The target is a YbhB/YbcL family Raf kinase inhibitor-like protein from Actinomycetes.

Target sequence: MTPHEPAREGSIRVTGGTGDDCCVQPGVNEGDEIPRRFTCDGIDVSPPLNFTGLPEQTAELAVLVEDPDAPTGTFTHWVMWGIEPDLSGLGEGEAPTGAVQGRNDFGRRAYGGPSPPRGRSHRYVFEVLALSEPLGLAEGASAADLRRATAGKVLASGRLTGRYRRG

Starting nanobody (VHH), numbered sequentially along the chain: QVQLVETGGGSVQAGDSLTLSCAASERISSLYILGWYRQVPGKEREPVAALLVLDDRTNYADSVEGRFTISRDNAKNTMYLRMSSLKPEDTAVYYCAALELRRGYQGEQYWGQGTQVTVSS

The two are predicted to dock like this:
Amino acid sequence: MTPHEPAREGSIRVTGGTGDDCCVQPGVNEGDEIPRRFTCDGIDVSPPLNFTGLPEQTAELAVLVEDPDAPTGTFTHWVMWGIEPDLSGLGEGEAPTGAVQGRNDFGRRAYGGPSPPRGRSHRYVFEVLALSEPLGLAEGASAADLRRATAGKVLASGRLTGRYRRG
Amino acid sequence: QVQLVETGGGSVQAGDSLTLSCAASERISSLYILGWYRQVPGKEREPVAALLVLDDRTNYADSVEGRFTISRDNAKNTMYLRMSSLKPEDTAVYYCAALELRRGYQGEQYWGQGTQVTVSS
């Protein structure tokens, strides 16, 4: 690390499941179309996520799912924190015991799947943050609230990007 | 079915202002995303401005940022695009658009018929 650069935030590997890897439905693959099951056109459940490379000092995890290609600017699909640092992933549709969900841009405290306007493919970024200390955010906090609360506390992060197009 | 009707287009000089209106057949307060797009012949329709009904958050194309303003009036059931400091490159057919929610997720995107805006140098 050079003297003029801040300490580098570590990296987490975030992957989705595939049909070949287990007895569950296919998950999100990097750069690929998100399976319909996890979208507004399916049953709209959160996809399974796997993470590795969490720093040992991790106190809490947060998950943030956003569409940077939405017409209104970045659109929040899922905000969750208070996730135990010893988890290696989340199952399909799972909100772990003790986890706290914030308000997405549909106005709900839940995952909301891809729902882009017809025509163009949008990216959906599943981001996992490893935090140095627990957050004190109230349930229903926004993505902006989460970003403010995590400032200076992110030890490592990772992303998994899928795409989805309606029609 | 949501029907959208644009009005307010016309010919103006560079530097002028113009406000487009879009009347909706259903309550705009119950829609999801309101927007304006424009199309130059031979090119694809491009986004200009969008408004999220949930909290009135807005977004603009870089080419119009600081010059154009999207807004709505729920009582008149109308959305607007106020265009100031118009340039010849703003010449296009302008369309209003609305995306509805159905059961919180699914919805159709509806389009107006379009209104011509012509800006002379």

Every structure and binding outcome here is a computed prediction, not a measurement.

## Step 1: position 107

Computed for p.Gly107Asp: tighter binding than the starting design. In CDR3, Gly107 has no lasting target contact, whereas aspartate grazes target Ser115 and Arg166. Binder Tyr105 meanwhile loses its hydrogen bond to target Asp44. A negative charge near Arg166 may help, though such light contact is thin evidence. This variant becomes the baseline, the design that further swaps build on.

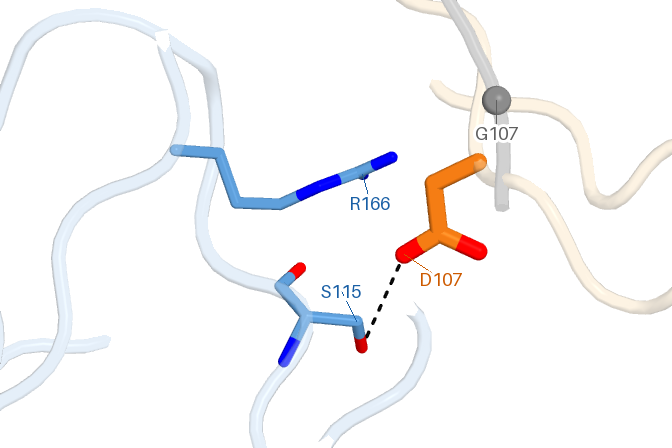
The p.Gly107Asp swap beside target Ser115 and Arg166, with the old residue gray, the new one orange and target residues blue. These views use one predicted model apiece and draw its polar contacts as dashes; a bond that most other predictions lack is treated as absent in the text.

## Step 2: position 57

The p.Arg57Lys variant's predicted affinity sinks far below the baseline. Arg57, in CDR2, forms a salt bridge with target Asp105 and hydrogen-bonds to the backbone of target Thr74. With lysine, the binder cannot be placed reliably. Charge alone seems insufficient, perhaps because arginine's reach and broad guanidinium group are needed too. Arg57 stays.

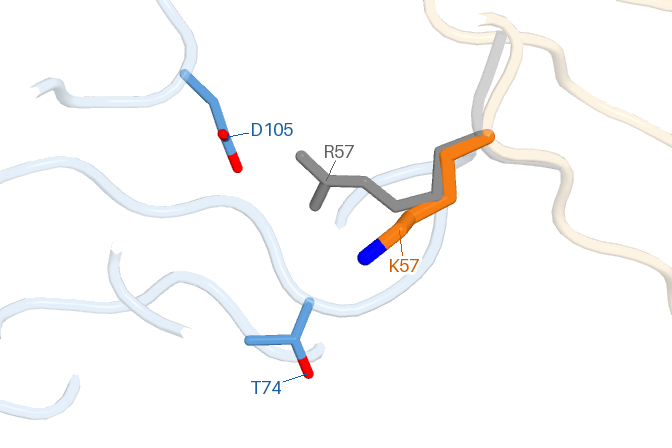
The p.Arg57Lys variant laid onto the baseline pose, with target Thr74 and Asp105.

## Step 3: positions 50 and 57

As for p.Ala50Asn/p.Arg57Lys, the binder ends up with much worse predicted binding. In the baseline, CDR2 Ala50 rests against target Pro71 and Thr72, while Arg57 pairs with target Asp105. The variant has no dependable pose. Lysine alone already has that effect, so the asparagine's part is unknown. Neither swap is kept.

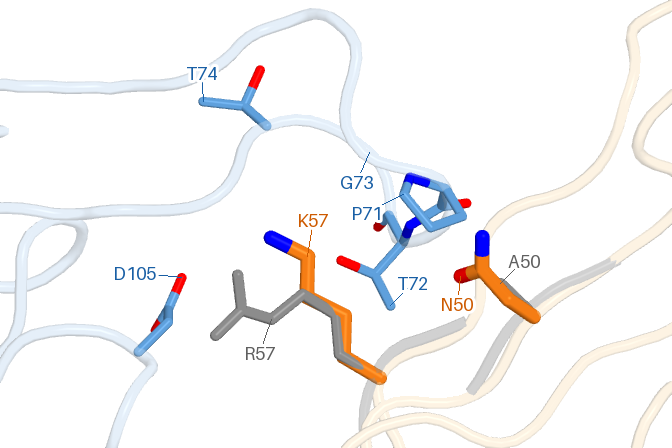
The p.Ala50Asn/p.Arg57Lys variant laid onto the baseline pose, near target Pro71, Thr72, Thr74 and Asp105.

## Step 4: positions 52 and 54

Computed for p.Leu52Pro/p.Leu54Ile: much weaker binding. Of these CDR2 leucines, Leu52 lies against target Thr72 and Asp105, and Leu54 against target Asp105 and Gly107. After the swaps, the binder's placement is uncertain. Proline may distort the loop, and isoleucine's branching may fit poorly, but their effects cannot be separated. Both leucines remain.

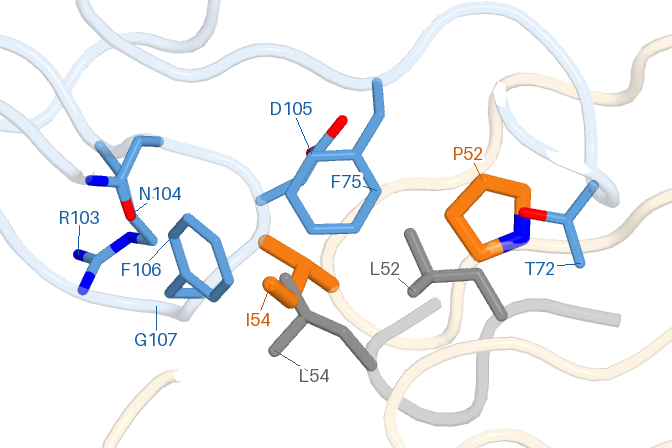
The p.Leu52Pro/p.Leu54Ile swaps with target Thr72, Phe75 and Arg103 through Gly107.

## Step 5: position 50

The p.Ala50Ile variant's affinity is expected to fall far below the baseline. Alanine's methyl group fits against target Pro71 and Thr72, whereas isoleucine yields no convincing complex. Both are nonpolar, so the likely problem is too little room beside this target loop. Ala50 is retained.

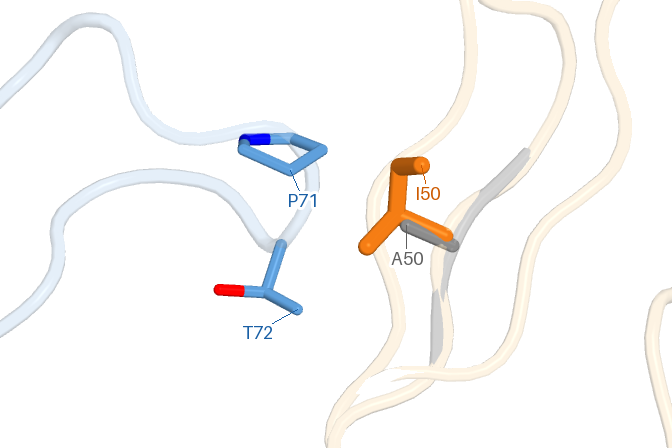
The p.Ala50Ile variant superimposed on the baseline pose, with target Pro71 and Thr72.

## Step 6: position 57

With p.Arg57Tyr, the binder is predicted to bind far worse. Arginine's links to target Thr74 and Asp105 give way to an unresolved binding mode. Tyrosine can donate a hydrogen bond but cannot form a salt bridge, which plausibly accounts for the loss. The baseline is unchanged.

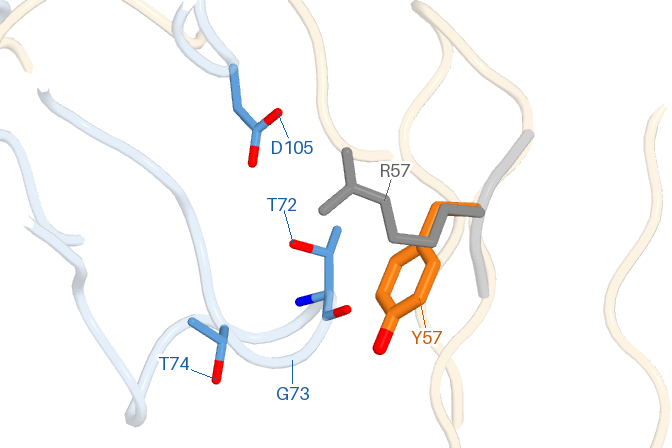
The p.Arg57Tyr variant laid onto the baseline pose, beside target Thr72 through Thr74 and Asp105.

## Step 7: position 57

Computed for p.Arg57Phe: much weaker binding. Phenylalanine offers neither a charge for target Asp105 nor a donor for the target Thr74 backbone, and no trustworthy pose emerges. Taken with lysine and tyrosine, this suggests that the site needs both the charge and the shape of arginine. The swap is dropped.

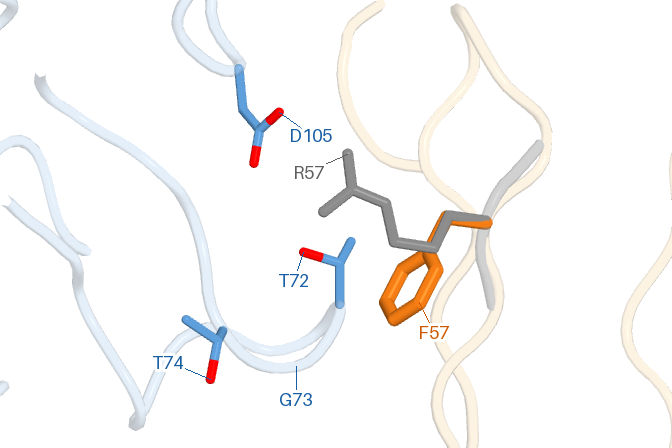
The p.Arg57Phe variant superimposed on the baseline pose, with target Thr72 through Thr74 and Asp105.

## Step 8: position 107

The p.Asp107Thr variant's predicted affinity rises above the baseline. Where aspartate only brushes target Ser115 and Arg166, threonine hydrogen-bonds to both side chains and to the Ser115 backbone, and its own backbone bonds to Arg166. Binder Tyr105 also gains contact with target Phe106 and a bond from its backbone to Ser115. A hydroxyl that both donates and accepts hydrogen bonds seems to suit this polar patch better than a carboxylate. Thr107 enters the baseline.

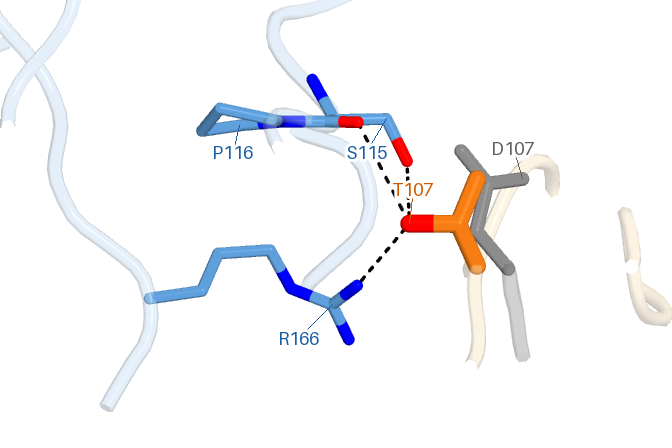
The p.Asp107Thr swap with target Ser115, Pro116 and Arg166.

## Step 9: position 105

As for p.Tyr105Gly, modelled binding ends up worse. This CDR3 tyrosine lies against target Asp44, Phe106 and Arg108, hydrogen-bonds to Arg108, and bonds through its backbone to target Ser115. Glycine merely skims target Cys40 and Ser115, and binder Thr107 loses a hydrogen bond to Ser115. The ring probably supplies contact surface and steadies the loop. Tyr105 stays.

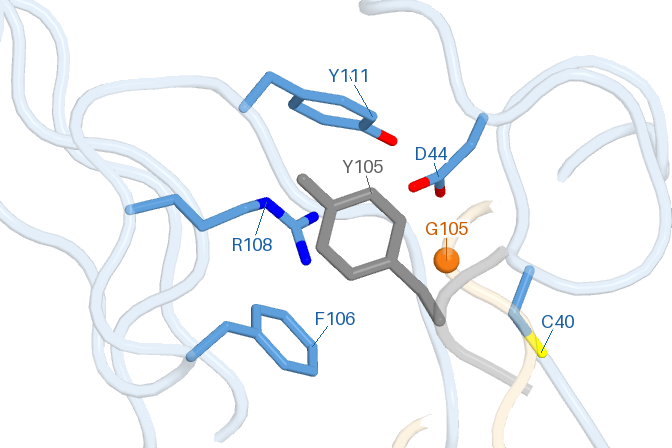
The p.Tyr105Gly swap among target Cys40, Asp44, Phe106, Arg108 and Tyr111.

## Step 10: position 58

Computed for p.Thr58Phe: weaker binding. Thr58 in CDR2 has only marginal contact with target Thr72, and phenylalanine finds no stable partner. Binder Leu54 loses its contacts with target Asp105 and Gly107, although the binder Gly104 backbone gains a hydrogen bond to target Arg108. The bulky ring may act indirectly by shifting CDR2. It is not carried forward.

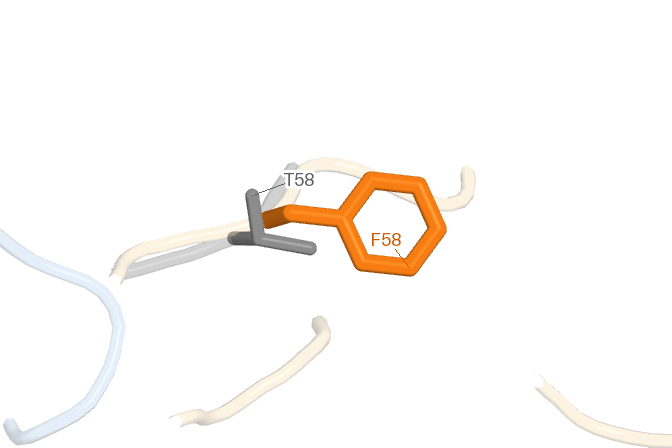
The p.Thr58Phe swap, with no target residue near enough to draw.

## Step 11: position 54

The p.Leu54Gly variant's computed affinity drops far below the baseline. Leucine covers target Asp105 and Gly107, and with glycine the model cannot settle on a bound arrangement. Lost packing and a looser CDR2 backbone are both plausible causes. Leu54 remains.

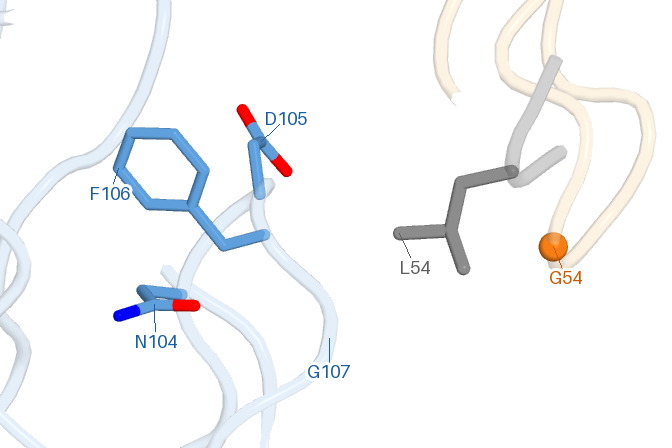
The p.Leu54Gly swap beside target Asn104 through Gly107.

## Step 12: positions 31 and 109

With p.Leu31Phe/p.Gln109Glu, the binder is predicted to bind far better. CDR1 position 31 has no persistent target contact before or after, and CDR3 position 109 stays at the fringe of target Pro117. Binder Ile33 gains contact with target Phe75. Binder Asn59 and Tyr105 lose contact with target Gly73 and Phe106, respectively, and binder Thr107 loses its side-chain bond to target Arg166. These changes do not explain so large a gain, and neither swap can be credited alone. Both join the baseline.

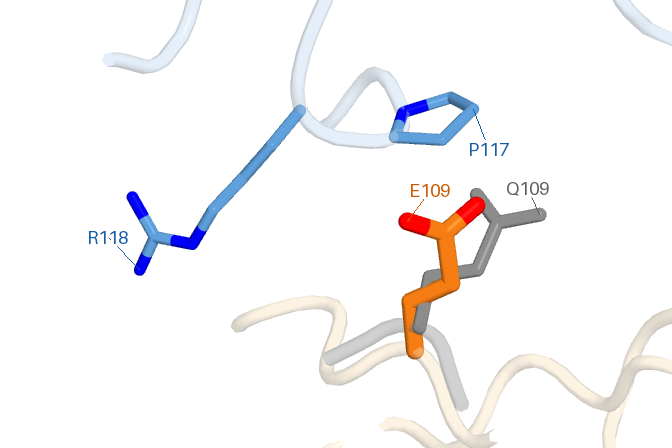
The p.Gln109Glu swap with target Pro117 and Arg118.

## Step 13: position 33

Computed for p.Ile33Asn: much weaker binding. Ile33 in CDR1 nestles against target Pro71, Thr72 and Phe75, while the asparagine variant has no credible placement. A polar amide is probably a poor match for the nonpolar proline and phenylalanine rings. Ile33 is kept.

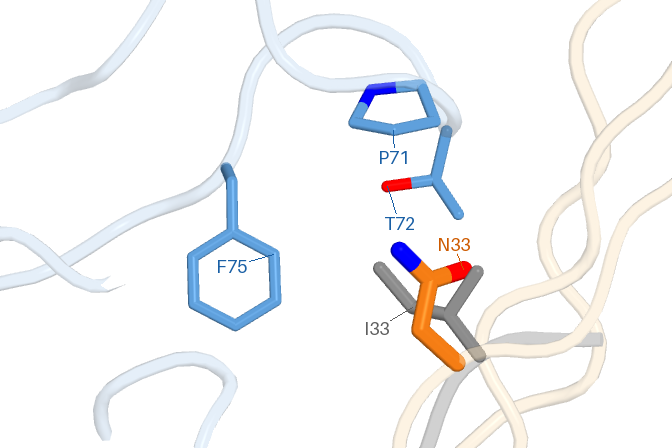
The p.Ile33Asn swap facing target Pro71, Thr72 and Phe75.

## Step 14: positions 50 and 59

The p.Ala50Asn/p.Asn59Asp variant's predicted affinity falls far below the baseline. Ala50 contacts target Pro71 and Thr72, and Asn59, also in CDR2, hydrogen-bonds to the Pro71 backbone and leans on Thr72. The variant's pose is unreliable. Asparagine may crowd position 50, and aspartate cannot donate a hydrogen bond to a backbone carbonyl, so either swap could be responsible. Both are discarded.

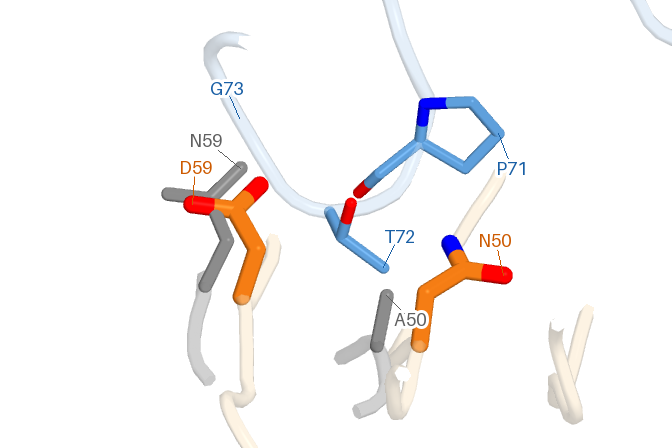
The p.Ala50Asn/p.Asn59Asp swaps beside target Pro71, Thr72 and Gly73.

## Step 15: position 106

As for p.Gln106Tyr, predicted binding ends up far worse. Gln106 in CDR3 rests against target Cys40, whereas tyrosine makes a backbone-to-backbone hydrogen bond with it. Binder Glu109 gains packing and a hydrogen bond with target Arg118. However, the backbones of binder Tyr105 and Thr107 lose their bonds to target Ser115, and binder Ile33 loses contact with target Pro71. The ring may pull CDR3 out of register with Ser115. Gln106 stays.

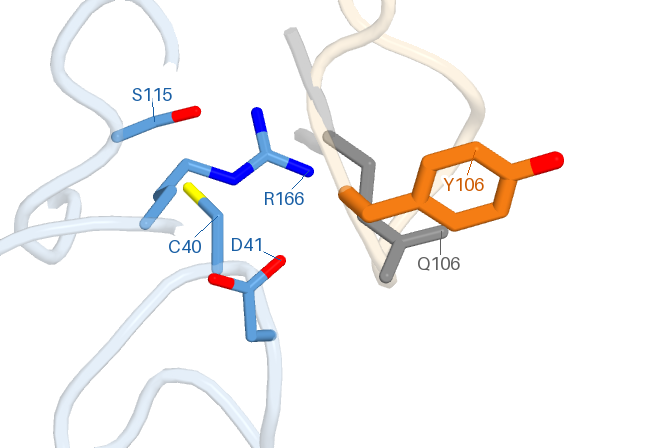
The p.Gln106Tyr swap with target Cys40, Asp41, Ser115 and Arg166.

## Step 16: position 54

Computed for p.Leu54Val: weaker binding. Valine keeps contact with target Asp105 but no longer reaches target Gly107. Elsewhere, binder Tyr32, Thr107 and Glu109 gain hydrogen bonds, while binder Ile33, Tyr105 and Gln106 lose interactions with target Pro71, Ser115 and Cys40, respectively. Since glycine fares worse still, side-chain reach appears to matter here. The baseline keeps leucine.

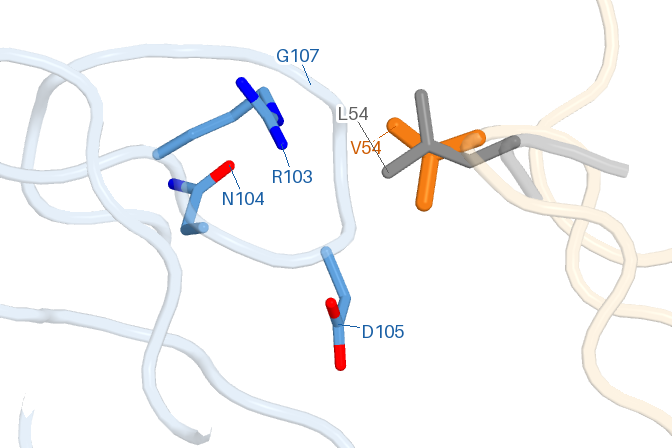
The p.Leu54Val swap near target Arg103, Asn104, Asp105 and Gly107.

## Step 17: position 104

The p.Gly104Lys variant's predicted affinity stays about level with the baseline. The hydrogen bond from this CDR3 glycine's backbone to target Arg108 gives way to a glancing contact with target Cys40, and binder Tyr105 regains contact with target Phe106. Loss and gain may roughly cancel. The swap is not adopted.

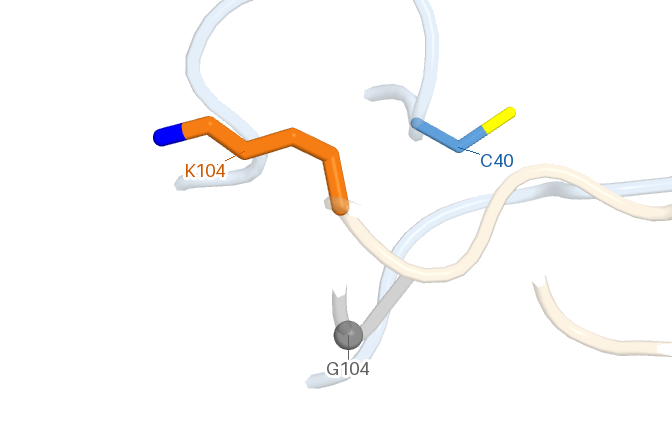
The p.Gly104Lys swap beside target Cys40.

## Step 18: position 32

With p.Tyr32Phe, the binder is expected to bind worse. Either ring at this CDR1 position sits against target Phe75 and Phe106. Binder Asn59 regains contact with target Gly73, while binder Leu99 loses contact with target Pro117. The hydroxyl seems to matter, although the direct contacts do not show why. Tyr32 remains.

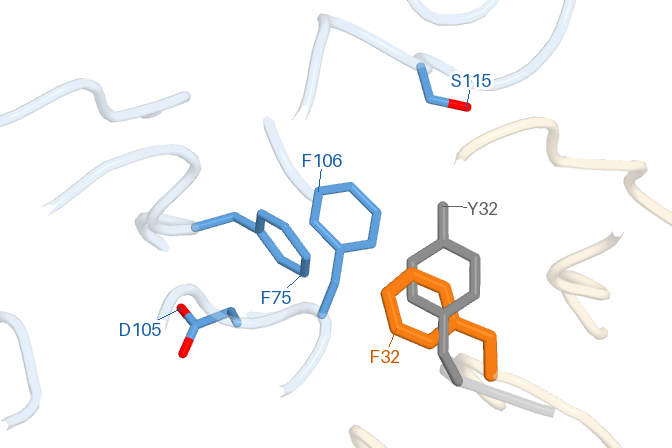
The p.Tyr32Phe swap with target Phe75, Asp105, Phe106 and Ser115.

## The resulting design

The best design is the baseline from step 12, which differs from the start by p.Leu31Phe/p.Gly107Thr/p.Gln109Glu. It is predicted to bind far better than the starting nanobody, and its interface is modelled with confidence.

Final sequence: QVQLVETGGGSVQAGDSLTLSCAASERISSFYILGWYRQVPGKEREPVAALLVLDDRTNYADSVEGRFTISRDNAKNTMYLRMSSLKPEDTAVYYCAALELRRGYQTEEYWGQGTQVTVSS

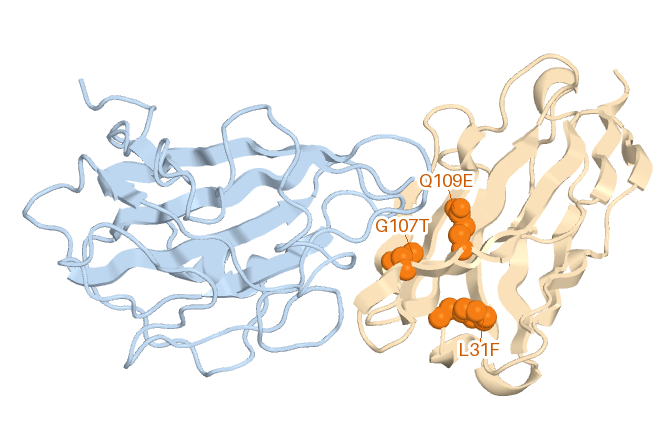
The whole final complex, with the target pale blue, the binder pale orange and side chains that differ from the start as orange spheres.

## What this target wants from a binder

In CDR1 and CDR2, the predictions favor closely fitted side chains. Hydrophobic Ile33, small Ala50 and Leu52 cover the target patch formed by Pro71, Thr72 and Phe75, and binder Asn59 bonds to its backbone. Binder Tyr32, preferably with its hydroxyl, meets target Phe75 and Phe106. Target Asp105 is best served by a full-length leucine at binder position 54 and arginine at 57.

In CDR3, they favor tyrosine at 105, glutamine at 106 and threonine at 107, an arrangement that contacts target Cys40 and hydrogen-bonds to target Ser115 and Arg166. Binder Phe31 and Glu109 are favored as a pair, for unclear reasons, and position 104 tolerates lysine without benefit.

The predictions argue against replacing binder Arg57, even with lysine, shortening Leu54, making Ile33 polar, stripping the ring from Tyr105, or adding bulk at positions 50, 58 or 106.